Nanobody binding to a bacterial gluconokinase

The binder covers a surface of bacterial gluconokinase made of a short strand, neighbouring helices and their connecting loops, with hydrophobic side chains lying beside charged ones. All structures and binding effects described here are predicted, and none has been measured.

Target sequence: MTPDPAHPIVILMGVSGAGKTTVGRALAERTGWAFIDADDVHPPENVAKMARGEPLTDADREPWLRALAALIDAHRARGGALVLACSALRARYRDLLRRPEVRFVFLEGDRETIRERLEARTGHYMKAGLLKSQFEALERPRHALVLDVRRSVPELVEAVVRYLENQPEDR

Starting nanobody: QVQLQESGGGLVQPGGSLRLSCAASGSTSSISYWGWYRQPPGKQREWVATIFSGGSINYADSVKGRFAISRDNAKNTVYLQMNDLKPEDTAVYYCNALVGPKLSWGQGTQVTVSS

Predicted complex (target, then binder):
Amino acid sequence: MTPDPAHPIVILMGVSGAGKTTVGRALAERTGWAFIDADDVHPPENVAKMARGEPLTDADREPWLRALAALIDAHRARGGALVLACSALRARYRDLLRRPEVRFVFLEGDRETIRERLEARTGHYMKAGLLKSQFEALERPRHALVLDVRRSVPELVEAVVRYLENQPEDR
Amino acid sequence: QVQLQESGGGLVQPGGSLRLSCAASGSTSSISYWGWYRQPPGKQREWVATIFSGGSINYADSVKGRFAISRDNAKNTVYLQMNDLKPEDTAVYYCNALVGPKLSWGQGTQVTVSS
């Protein structure tokens, strides 16, 4: 029996309201893997800016993305397998995080489905501009498992588990 | 540069408790993340717990309910309170901390749970 040389990383991506954190926590519980929500990694300056309702620029995101990359590298090498919830809407953000052990899972939903879920969660209308800007920023990934957000959380988790186990025949 | 030093390890009987500390020195003004990891004998290092500057905390399932991570920002120190220790918790325990885009690791402290 040969020990594994490196630890897998799953990045759950998608717009706000797609269920990244909910599915991510459930997946981590199912697998025993670490869970990190990328929003927890923002420097205080970004947190303050988001609290004021100001959109982040690419310059604001640079140190955040580098911090995420450092966490990915620590986990793939020595920290164990990781589930990372991260919007990762732009291809260049995904390229900064990409490693051989990283697999992207895209939680996909149309604007109306996402809007309804956000409104049900908050009890208030979602600002159309904020949701619209997220969908406009989204560059659909070419190399990801794509899952429909309307599926139940258990179904989504099992789909990801099967995707991770999709290796050449073994047993 | 940030340097991390773990302390508080030792030998303890099953069911006992230990409190690990990890103190950061150097350029510590913006620690956004603290983590505890462990490496059991003959196994790969595995994640135990994390705490973020915003207060968010996560635990590995194997320690949930028994271990508690906390921090003291004034002392630039993270703690791991380990209760109801089991032989399976025997490992070298490491902390890490994220300062800006750089992740630093401590040297490790041995925890041995044995009769």

Numbering is sequential along each chain rather than by an antibody scheme. At the start, the binder's CDR1 touches target L71 through Y33, CDR2 meets target R25, I36, D40 and V41, and CDR3 lies along the target helix from R66 to A74. The framework reaches target H7, A34, H75, R78 and G79. Each candidate is built on and compared with the reference, the best design so far.

Bearing N58->S + P101->L, the binder is predicted to bind less strongly. Binder N58 hydrogen-bonds to target R25 and P101 rests against target R66, but the candidate has no reliable pose. Serine may be too short to reach R25, though either replacement could be responsible.

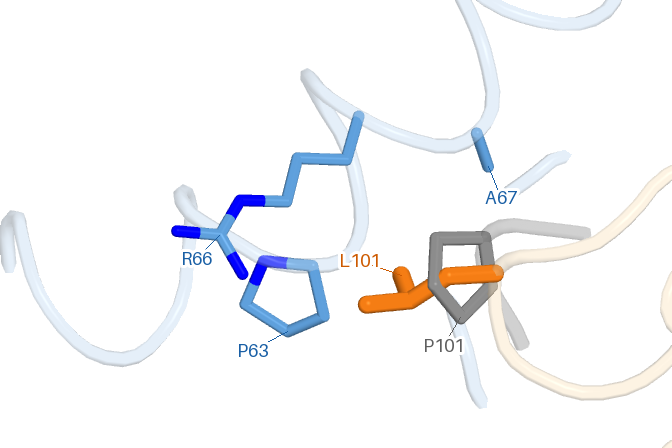
P101->L near target P63, R66 and A67, with the candidate overlaid on the earlier pose, the old side chain gray, the new one orange and target residues blue. Throughout, dashed lines are the polar contacts of just the one model drawn; the text goes by what most predictions agree on, which may be fewer bonds.

With S56->M + P101->A in place, predicted binding is weaker than for the reference. Methionine cannot supply the hydrogen bond that binder S56 gives target D40, and alanine removes the ring lying against target R66. The pose is too uncertain to show which matters.

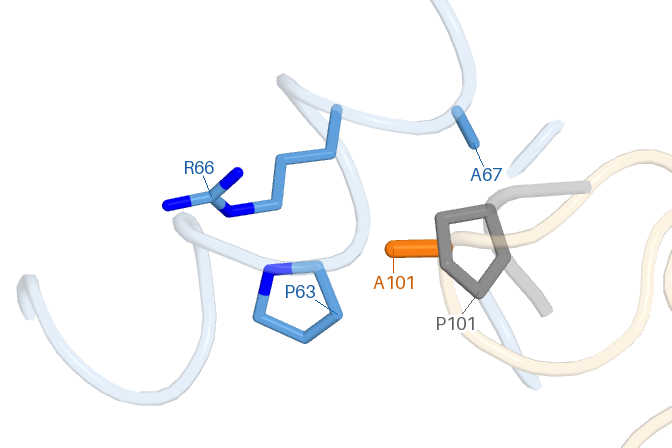
P101->A beside target P63, R66 and A67.

Modelled binding is examined for S53->G + G54->R, and the result is a gain. Neither CDR2 position has a steady contact beforehand. Binder R54 now forms a salt bridge with target D40 and touches V47, a plausible source of the gain, although G53 could help the loop turn without touching the target. This becomes the reference.

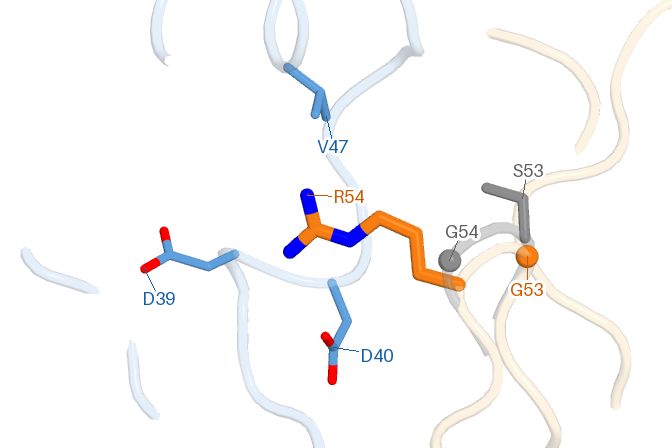
S53->G + G54->R with target D39, D40 and V47.

For S56->R + P101->A, predicted binding is higher. Binder R56 turns the hydrogen bond to target D40 into a salt bridge, despite approaching the like-charged target R25, and A101 keeps the contact with target R66. Binder Y33 also reaches target I36 and L103 reaches L71, while W47 loses a backbone hydrogen bond to G79. The charge pairing probably helps, but neither replacement is isolated. Both are carried forward.

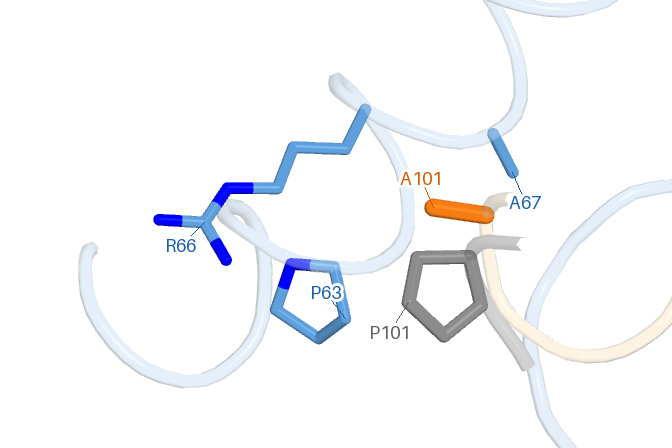
P101->A with target P63, R66 and A67.

Bearing R56->V + L103->Y, the binder is expected to bind far less strongly. Valine cannot pair with target D40, and tyrosine puts a large ring where binder L103 fits against target L71 and A74. No dependable pose emerges to separate these effects.

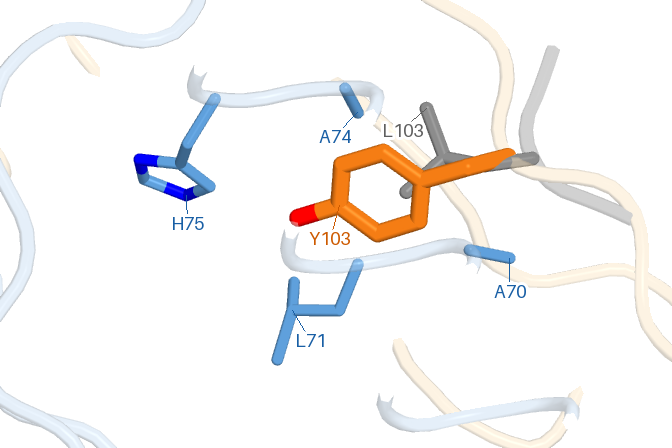
L103->Y near target A70, L71, A74 and H75.

With G100->K + A101->G in place, computed binding is much weaker. Binder position 100 shifts from grazing target A67 to grazing P63, while position 101 gives up R66 and only brushes P63 and A67. Binder Y33 also loses target I36, and Q44 its packing against H7. Moving the glycine may reshape CDR3 and disturb the wider fit.

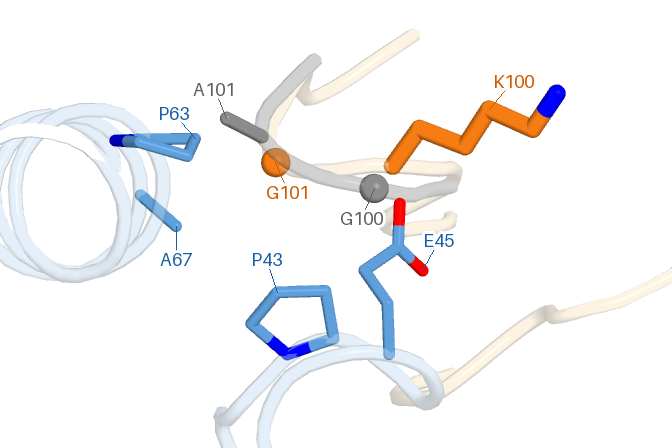
G100->K + A101->G near target P43, E45, P63 and A67, with the earlier binder overlaid on the new pose.

Predicted binding for F52->S shows a large loss relative to the reference. Binder F52 covers target I36, D40 and V41, whereas serine touches only D40. Binder L98 picks up target V41 and R56 gains a salt bridge to D37, but N58 loses a hydrogen bond to the backbone of F35. The new contacts apparently cannot make up for uncovering hydrophobic surface.

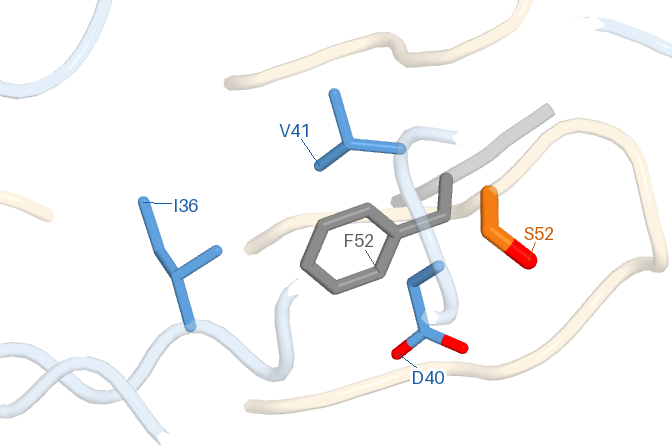
F52->S with target I36, D40 and V41.

For S32->L, modelled binding is higher. Binder S32 only skims target D40 and V41, and leucine extends this light contact to H42, P43, P44 and A67. A larger nonpolar side chain may cover this edge of the site better, though such faint contacts explain little. The candidate becomes the reference.

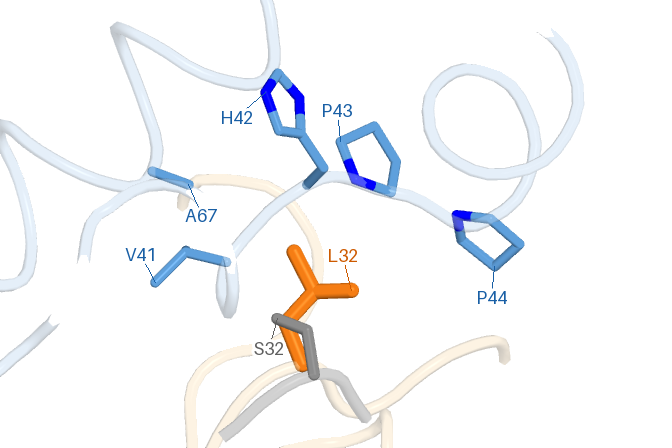
S32->L beside target V41, H42, P43, P44 and A67.

Bearing F52->S on this new reference, the binder is predicted to bind far less strongly. Position 52 again loses target I36 and V41, and binder N58 again loses target F35. New contacts from binder W47 to target W33 and from binder D61 to target E29 evidently do not compensate.

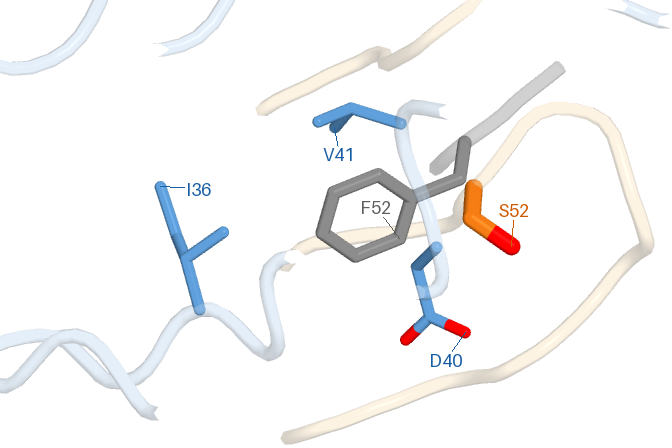
F52->S in the L32 binder, near target I36, D40 and V41.

With Y33->M + F52->L in place, expected binding is much weaker. Binder M33 holds only target L71 and L52 only D40, although R54 gains a salt bridge to D40. Both replacements are hydrophobic, yet both lose target I36, and position 52 also loses V41, which suggests that shape matters as well as chemistry.

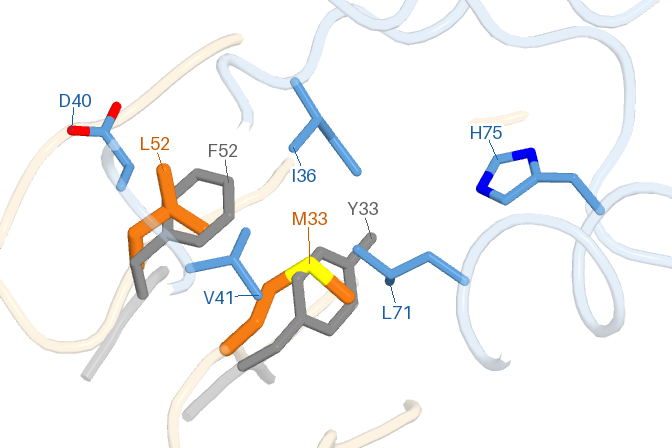
Y33->M + F52->L with target I36, D40, V41, L71 and H75.

Computed binding is examined for F52->K + L98->Y, and the result is a large loss. Lysine brings a charge to the ring's place over target I36 and V41, and tyrosine may crowd the spot where binder L98 meets target A67 and L71. Without a settled pose, both explanations are tentative.

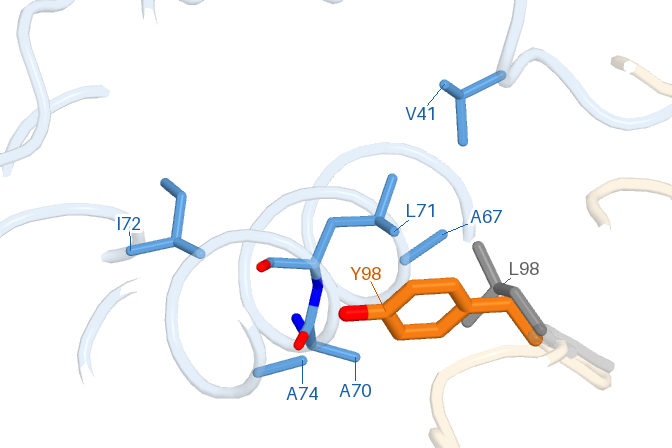
L98->Y near target V41, A67, A70, L71, I72 and A74, with the candidate overlaid on the earlier pose.

For R54->T + L103->Y, predicted binding is lower. In the reference, binder R54 hydrogen-bonds to the backbone of target D39 and lies against D40 and V47, while the shorter threonine just grazes D40. Binder Y103 keeps target A74 but exchanges L71 for A70 and D73. Either loss could account for the decline.

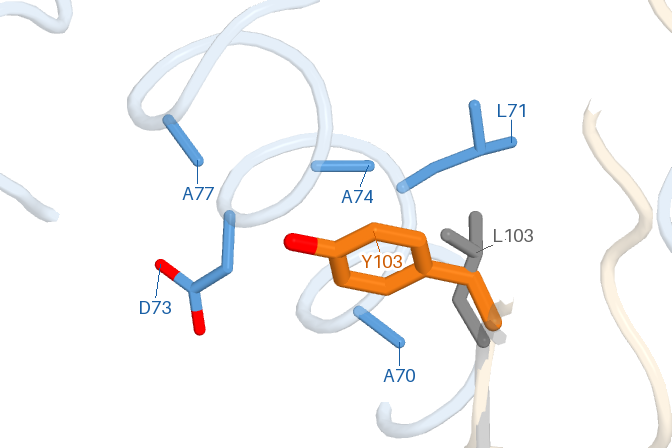
L103->Y with target A70, L71, D73, A74 and A77.

Bearing S30->V + N58->L, the binder is modelled to bind far less strongly, and its placement is uncertain. Binder S30 only brushes target P44, whereas N58 hydrogen-bonds to target R25 and the backbone of F35. Leucine's side chain can make neither bond, so it is the likelier cause.

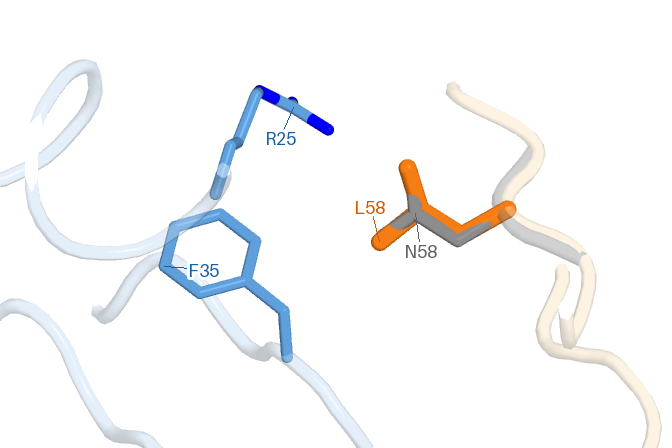
N58->L near target R25 and F35, with the candidate overlaid on the earlier pose.

With Y33->L + F52->S in place, predicted binding is stronger than for the reference. Binder S52 again touches only target D40, but L33 keeps I36 and L71 and adds V41, which binder L98 also reaches. The candidate gains despite losing the hydrogen bonds from binder R54 and N58 to the target backbone. Since F52->S alone is strongly unfavorable on the same reference, L33 makes the difference, probably by taking over the hydrophobic patch. Its effect alongside F52 is untested. Both replacements are carried forward.

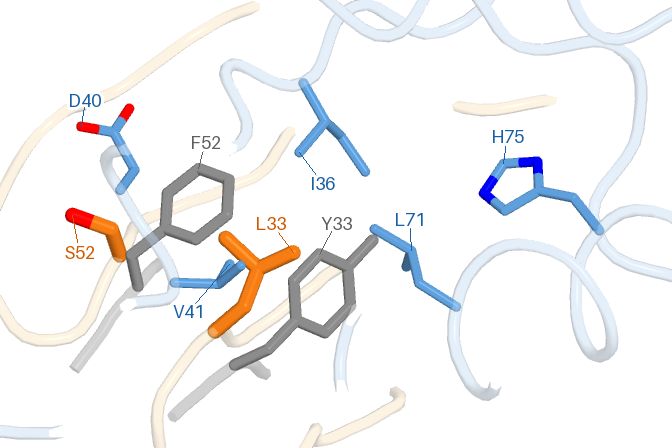
Y33->L + F52->S with target I36, D40, V41, L71 and H75.

Modelled binding for L33->V + R56->Y shows a large loss, with no trustworthy pose. Valine may be too short to span target I36, V41 and L71, and tyrosine cannot replace the salt bridges from binder R56 to target D37 and D40. Their separate effects are unknown.

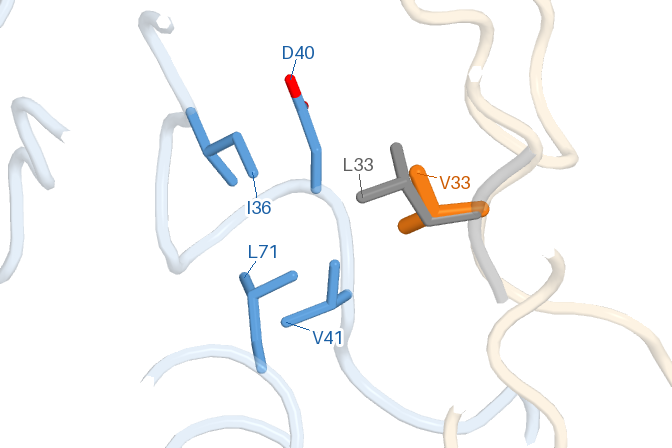
L33->V near target I36, D40, V41 and L71.

The best design overall carries S32->L + Y33->L + F52->S + S53->G + G54->R + S56->R + P101->A. It has a confident pose and is predicted to bind far more strongly than the starting nanobody.

Final sequence: QVQLQESGGGLVQPGGSLRLSCAASGSTSSILLWGWYRQPPGKQREWVATISGRGRINYADSVKGRFAISRDNAKNTVYLQMNDLKPEDTAVYYCNALVGAKLSWGQGTQVTVSS

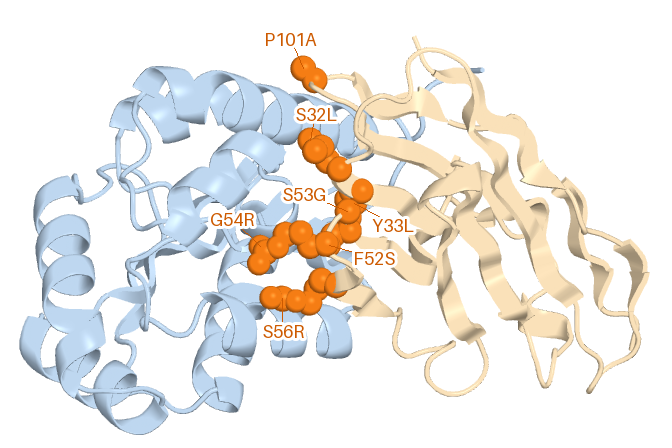
The final complex, with the target pale blue, the binder pale orange and the side chains that differ from the start shown as orange spheres.

The predictions favor hydrophobic cover for target I36, V41 and L71, supplied by binder L33 when position 52 is serine and supported by L32, L98 and L103. Beside that patch they favor arginine at binder 56 to pair with target D37 and D40, arginine at 54 to reach V47, and asparagine at 58 to hydrogen-bond to R25. Binder A101 suffices against target R66. Framework Y37, Q44, R45, W47 and W105 complete the interface but are never varied.

The predictions argue against removing F52 unless another side chain covers the patch. They also disfavor candidates with tyrosine at 98 or 103, lysine at 100 with glycine at 101, or replacements of R54, R56 or N58, although all of these come from paired changes. Positions 33 and 52 are best designed together, because a replacement that is predicted to weaken binding alone can belong to a favorable pair.